Nanobody replacements against a Caulobacter ester cyclase

The surface this nanobody covered on the Caulobacter ester cyclase was mostly helix, with nonpolar side chains lying among charged ones and loops along the edges. All structures and binding outcomes here were computed, and none was measured in an assay.

Target: MSSDAAHEFIRRFTDFINSGDPKLAPELVSTDAIFHAPGTPAPLSGPDGYLELLAMLRSAFSDVRWVLEEAVAEGDKIAARFGMSGTNDGSFMGAPPTGKAFQVTSMAFYKLSGGKIVEERGLPDMLSILQQIGLVPQPS

Starting nanobody: QVQLVESGGGLVQPGGRLRLSCAASGFSSTFLLMQWYRQSPGTERELVAAIYLFSGRTDYGDSVKGRFTISRDNAKTTVYLEMNSLKPEDTATYYCSAFDYGDRYWGRGTQVTVSS

Computed backbone of the complex, before any changes:
Amino acid sequence: MSSDAAHEFIRRFTDFINSGDPKLAPELVSTDAIFHAPGTPAPLSGPDGYLELLAMLRSAFSDVRWVLEEAVAEGDKIAARFGMSGTNDGSFMGAPPTGKAFQVTSMAFYKLSGGKIVEERGLPDMLSILQQIGLVPQPS
Amino acid sequence: QVQLVESGGGLVQPGGRLRLSCAASGFSSTFLLMQWYRQSPGTERELVAAIYLFSGRTDYGDSVKGRFTISRDNAKTTVYLEMNSLKPEDTATYYCSAFDYGDRYWGRGTQVTVSS
Repeated sequence: MSSDAAHEFIRRFTDFINSGDPKLAPELVSTDAIFHAPGTPAPLSGPDGYLELLAMLRSAFSDVRWVLEEAVAEGDKIAARFGMSGTNDGSFMGAPPTGKAFQVTSMAFYKLSGGKIVEERGLPDMLSILQQIGLVPQPS
Repeated sequence: QVQLVESGGGLVQPGGRLRLSCAASGFSSTFLLMQWYRQSPGTERELVAAIYLFSGRTDYGDSVKGRFTISRDNAKTTVYLEMNSLKPEDTATYYCSAFDYGDRYWGRGTQVTVSS
């Protein structure tokens, strides 16, 4: 995949994750895709699995949003860095909503095949999220 | 326009049982997640149970695990909460919530009161 095609893909994918548009999921996510999401007991799969992951996040942070900051591509892989933000207005990790907002960095590796994602490994700054929304104390 | 209507609340004695229903109307074939929340006076709204439409996965709040069961009908338009071994601490307004691809919807709630 060319560098221009990779950056076009990740921009389009960023629009998808921010909208949750169900028509875009099968265009960007392979039916065989596997997603390694923090806090889930098993990987989710396919376009419907990705939409379910987004619903899970939006149930805790209805305004969750990703801003693409940087992406690099090599072969069939894209590494991306996002600004990630949201407001805790739903239950998260078993705790009641706190009404507090967060702004953190999130990073992910994507593997592509046939112009679609076949694997994602994401790593949001989870400790910072938990600290900012008041579920974990910040160090003194 | 999507509407969620809860029913099945009422007055019940400790140790009793209730079944709540949440009927979705309007266009609902795209819901990904349906939930029950509850709120007592002076407390924060608390997640009771959730069911994910694609995976069938369920989650429960710690205070209700083993006593409450969330389920749905085959048409995926009605979600149920079976409440067993009810305690006075379960007294609350119970709200249904449904989540589609970008929006969350709330019902108006149904009152559950557990007292002798």

Numbering runs sequentially along each chain, not by an antibody scheme. Each design was built on and compared with the best one so far, called the reference, which at first was the starting nanobody.

1. L32S, S55N and F99Y together were predicted to weaken binding severely. In the binder, CDR1 Leu32 had rested on target Leu51 and Ala55, CDR2 Ser55 had hydrogen-bonded to target Glu52, and CDR3 Phe99 had lain against target Arg58 and Ser59. No reliable pose emerged, leaving the new contacts unknown.

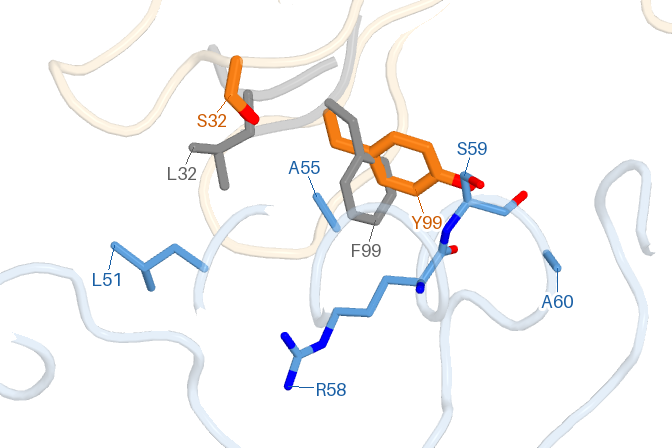
F99Y and L32S overlaid on the earlier pose near target Leu51, Ala55, Arg58 and Ser59, with old side chains gray, new ones orange and target residues blue. Here and below, any dashes link polar atoms that lie close in one sampled model; the text counts only contacts that most of the models share.

2. With L32Q, Y101R and R104K, predicted affinity fell sharply. Binder Tyr101 had covered target Pro22 and Leu51, and binder Arg104 had hydrogen-bonded to the backbone of target Ser59. The complex could not be modelled confidently. Putting polar or charged groups at 32 and 101, over nonpolar surface, may have contributed.

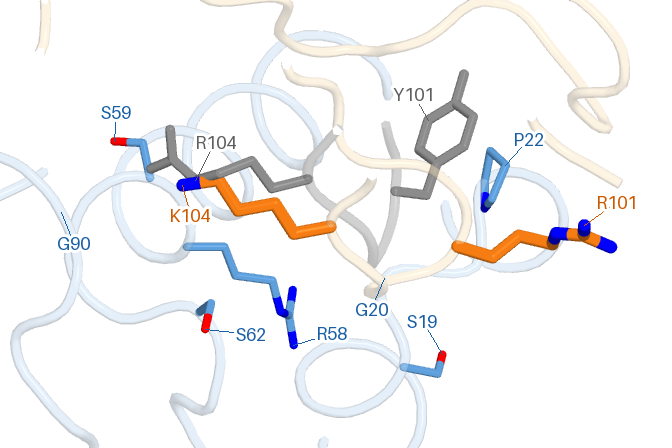
Y101R and R104K near target Pro22, Arg58 and Ser59.

3. L32S, Y101E and R104F were expected to reduce affinity greatly. The same binder positions changed, again with no trustworthy pose. Phenylalanine cannot make arginine's side-chain hydrogen bond to target Ser59, and glutamate seemed a poor match for target Pro22 and Leu51, but the effects could not be separated.

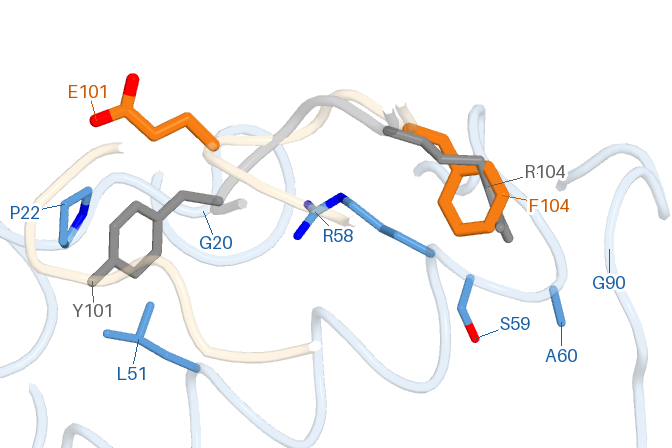
R104F and Y101E overlaid on the earlier pose near target Pro22, Leu51 and Ser59.

4. For L32G with F54K, predicted binding was much reduced. Binder Phe54 in CDR2 had lain along target Asp48, Gly49 and Glu52. Lysine might look attractive beside two acids, but this design, which also stripped the side chain from position 32, had no convincing placement.

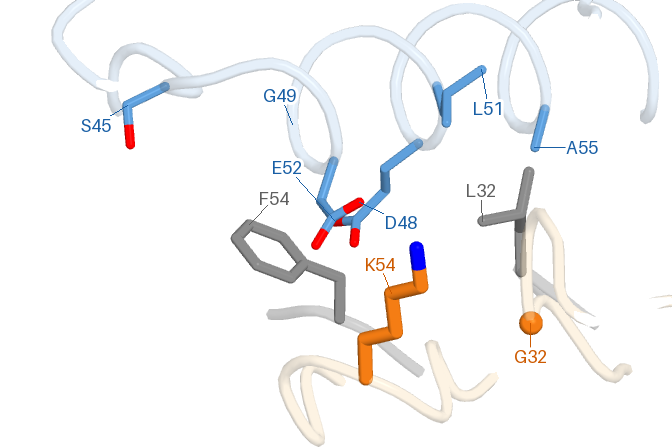
F54K and L32G overlaid on the earlier pose near target Asp48, Leu51 and Glu52.

5. Y52R, Y101F and R104Y were predicted to diminish binding drastically. The ring of binder Tyr52 in CDR2 had sat on target Glu52 and Met56, and arginine plausibly suited the methionine less well. With both CDR3 contacts also altered and no dependable pose, that remained a guess.

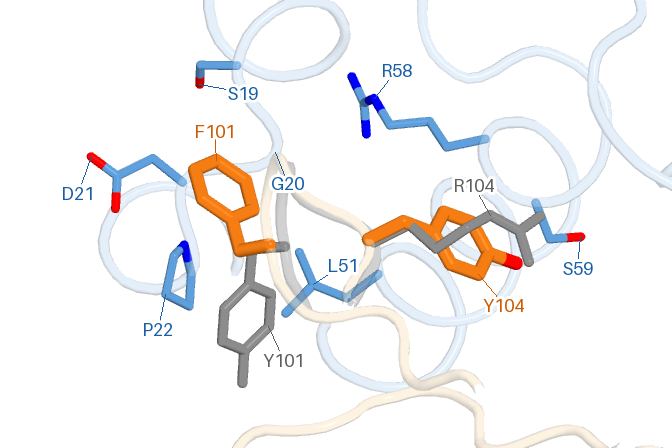
Y101F and R104Y overlaid on the earlier pose near target Pro22, Leu51 and Ser59.

6. L32A with G102A was predicted to strengthen binding, and this design became the reference. Binder Ala32 touched target Glu52 instead of Leu51 and Ala55, while binder Phe54 gained contact with Leu51. The smaller side chain may have let the helix settle differently. Binder position 102 had no consistent contact before or after, though alanine could have stiffened CDR3.

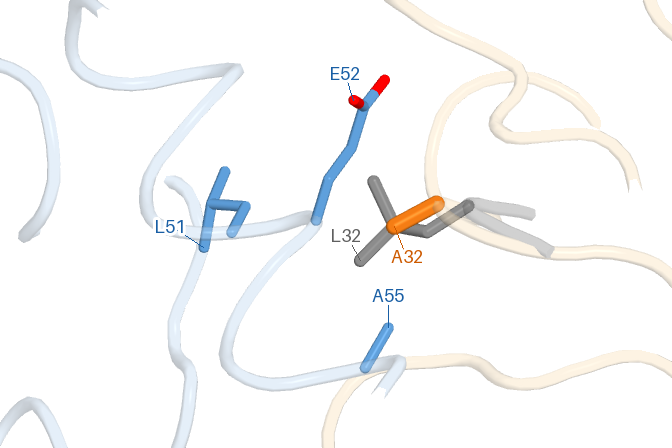
L32A beside target Leu51, Glu52 and Ala55.

7. With Y52F, D100Y and Y101G, predicted affinity rose substantially, and all three were carried forward. Binder Phe52 kept the contacts with target Glu52 and Met56. Binder Tyr101 had been lying on target Gly20 and Pro22, with a backbone hydrogen bond to Arg58, whereas Gly101 only grazed the surface. Binder Tyr100 took over Pro22, where Asp100 had made no lasting contact. Binder Ala102 gained a backbone-to-backbone hydrogen bond with target Ser19 and contact with Arg58, Ala32 reached target Leu51, and framework Tyr37 stopped resting on target Ser91. Rings pack well on proline, and moving this one may have let CDR3 approach more closely.

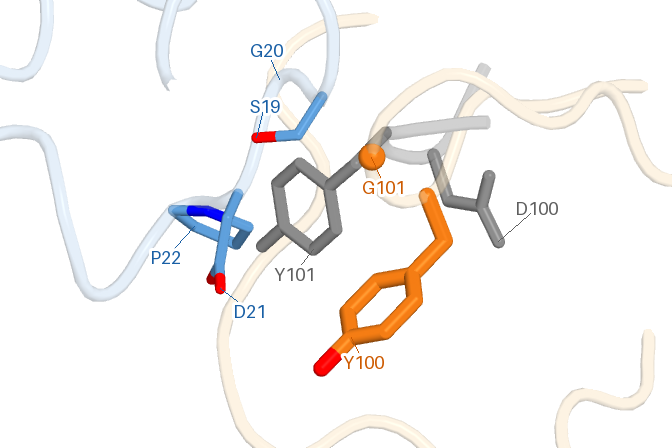
Y101G and D100Y beside target Ser19, Gly20, Asp21 and Pro22.

8. F52Y and A102G, both returns to starting residues, were expected to reduce affinity. Binder Tyr52 touched the same target residues as Phe52. Binder Gly102 kept the backbone bond to target Ser19 but lost alanine's packing on Ser19 and Arg58. Either the missing methyl or the added hydroxyl could have been responsible, and the reference stood.

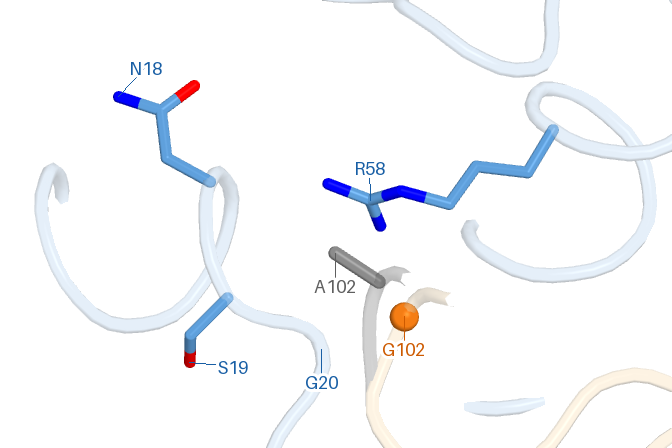
A102G near target Ser19 and Arg58.

9. Predicted binding was greatly reduced by L33N, F52S and Y100L. Binder Leu33 in CDR1 had covered target Ala55, Phe52 had covered Glu52 and Met56, and Tyr100 had covered Pro22. No credible pose was found, perhaps because so much nonpolar contact surface went at once.

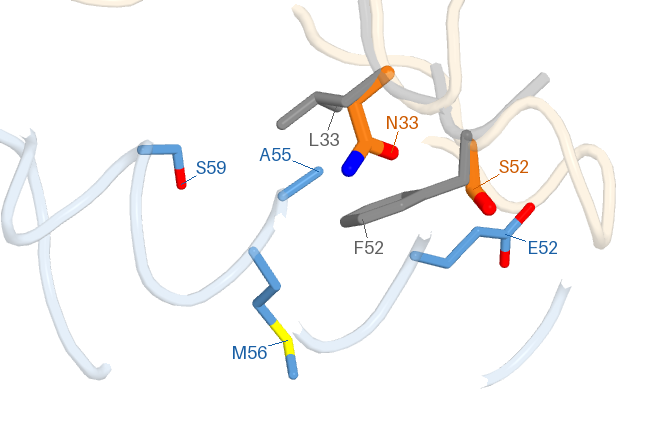
L33N and F52S overlaid on the earlier pose near target Glu52, Ala55 and Met56.

10. F52L with G101P was predicted to weaken binding. Binder Leu52 still met target Glu52 and Met56, and Pro101, like glycine, only brushed the target. Binder Ala102 lost its bond to target Ser19, possibly because proline constrained the loop. New hydrogen bonds from binder Tyr37 to the backbone of target Ser91, and from binder Arg57 to that of Ala42 and Pro43, did not compensate.

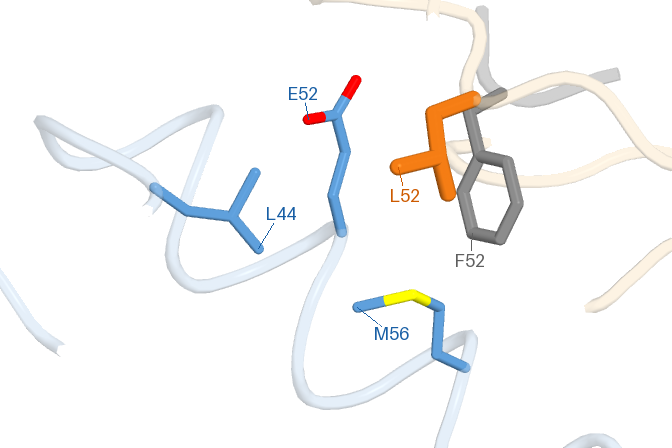
F52L beside target Leu44, Glu52 and Met56.

11. After F54I and S55M, predicted affinity fell. Binder Ile54 touched target Asp48, Gly49 and Glu52 but missed Leu51, which Ala32 also lost. Binder Met55 reached target Leu44 and Met56 and kept the backbone bond to Glu52, but lacked serine's side-chain bond. Binder Leu53 added a backbone bond to Glu52 and Phe99 reached target Ala55, yet the losses apparently mattered more.

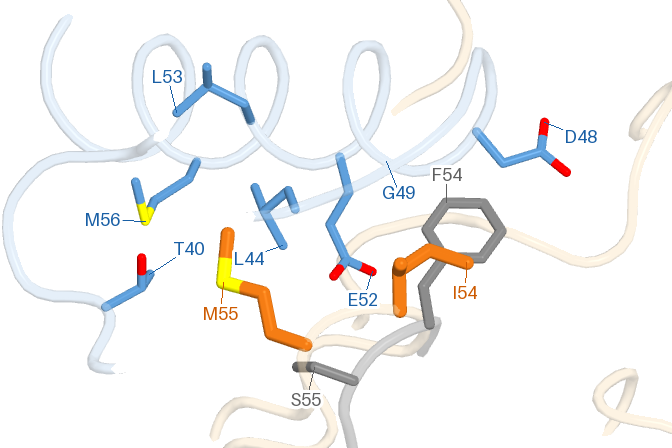
F54I and S55M near target Leu44, Asp48, Glu52 and Met56, with the old binder laid onto the new pose.

12. S55R and R57L were predicted to diminish binding heavily. Binder Arg55 formed a salt bridge with target Glu52 and touched Leu44, but both of serine's hydrogen bonds disappeared. Binder Phe54 left target Leu51 and Glu52 and picked up Gly49, while Leu57 lost arginine's faint contact with target Met56. The salt bridge seemed a poor trade for the close fit of CDR2.

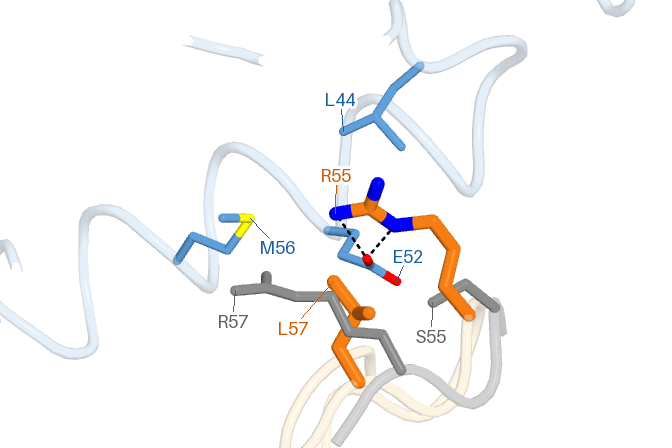
S55R and R57L near target Leu44, Glu52 and Met56.

13. The combination of S28I, L33E and F52R was expected to reduce affinity steeply. Binder Ser28 in CDR1 had made no regular contact, but the other replacements put charges where nonpolar side chains had covered target Ala55 and Met56. Burying charge is costly, a plausible reason why no confident model resulted.

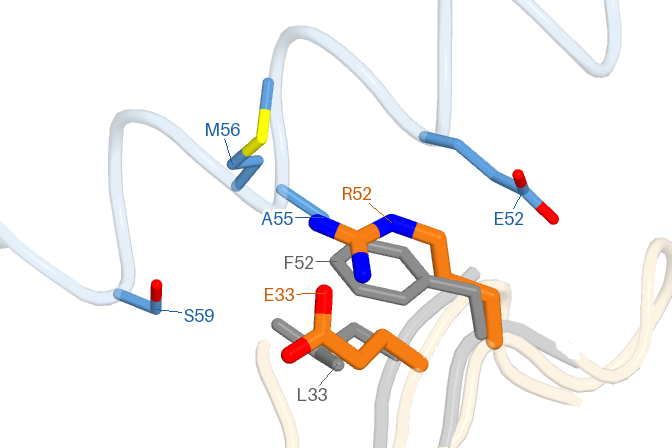
F52R and L33E overlaid on the earlier pose near target Glu52, Ala55 and Met56.

14. S28D with F31P was predicted to boost binding, and both entered the reference. Neither CDR1 position touched the target consistently before or after, and binder Ala102 lost its contact with target Arg58. The contacts did not explain the gain, though proline may have steadied the loop.

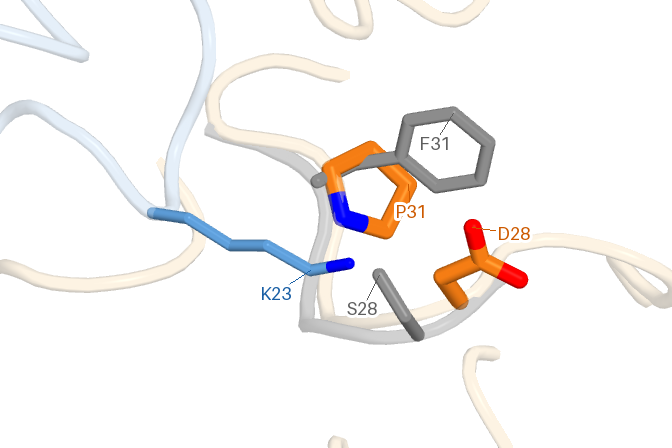
S28D and F31P, shown with target Lys23.

15. With F52H and F54M, predicted binding was reduced. Binder His52 kept the contacts with target Glu52 and Met56, but Met54 held only Asp48, giving up Leu51 and both the packing and the backbone bond to Glu52. Binder Ala32 also lost Glu52, and Ser55 lost its backbone bond there. The ring at 54 may have helped seat its neighbours.

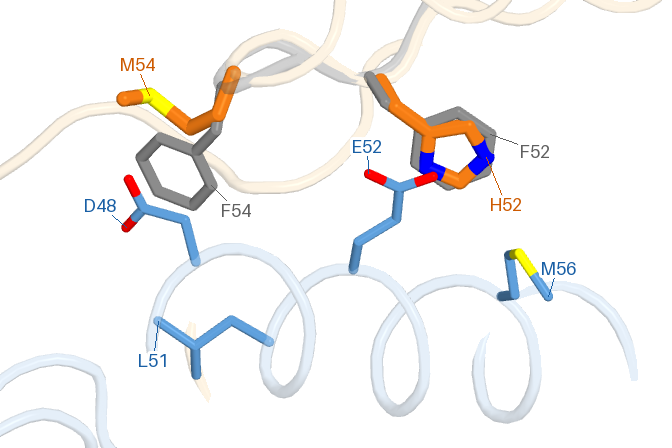
F54M and F52H near target Asp48, Leu51, Glu52 and Met56.

16. F99I and R104K left predicted binding essentially unchanged, and neither was kept. Binder Ile99 preserved the contacts with target Arg58 and Ser59 and added Ala55, so a ring seemed unnecessary there. Binder Lys104 only skimmed target Ser59, as Arg104 had in the reference.

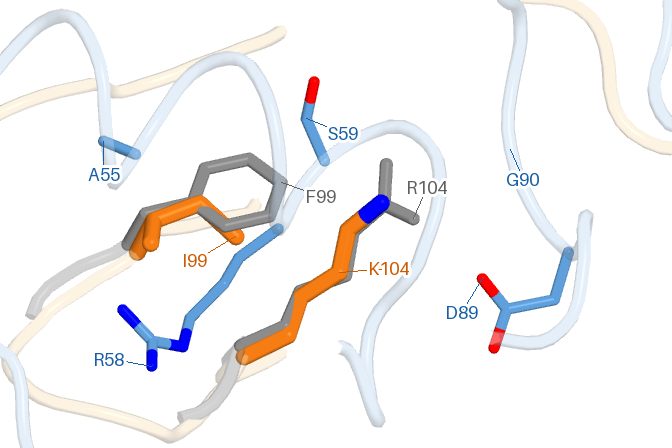
F99I and R104K near target Ala55, Arg58 and Ser59.

The best overall was design 14, carrying S28D, F31P, L32A, Y52F, D100Y, Y101G and G102A. Its interface was modelled confidently, and its predicted binding was far stronger than at the start.

Final nanobody: QVQLVESGGGLVQPGGRLRLSCAASGFDSTPALMQWYRQSPGTERELVAAIFLFSGRTDYGDSVKGRFTISRDNAKTTVYLEMNSLKPEDTATYYCSAFYGADRYWGRGTQVTVSS

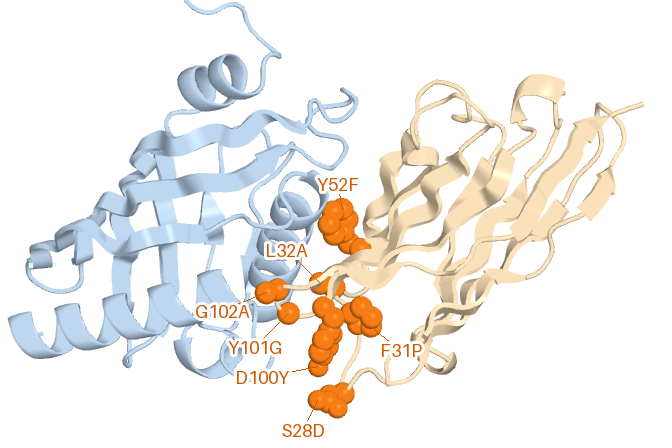
The whole final complex, with the target pale blue, the binder pale orange and side chains that differ from the start as orange spheres.

Since replacements always came in groups, the preferences at single positions were inferences. Along the target helix, the predictions favored small, nonpolar binder Ala32 against Leu51 and Glu52, and hydrophobic Leu33 over Ala55. They favored binder Phe52 over target Glu52 and Met56, Phe54 across Asp48, Leu51 and Glu52, and compact Ser55 hydrogen-bonding to Glu52. In CDR3 they favored phenylalanine or isoleucine at 99 against target Arg58 and Ser59, tyrosine at 100 on Pro22, and glycine at 101 followed by Ala102, whose backbone paired with target Ser19. Asp28 and Pro31 were favored as a pair without steady contact.

The predictions argued against designs with polar side chains at binder positions 32 and 33, arginine or serine at 52, no ring at 54, long side chains at 55, or proline at 101. Despite the acids on this surface, they favored close packing and short hydrogen-bonding groups over added positive charge.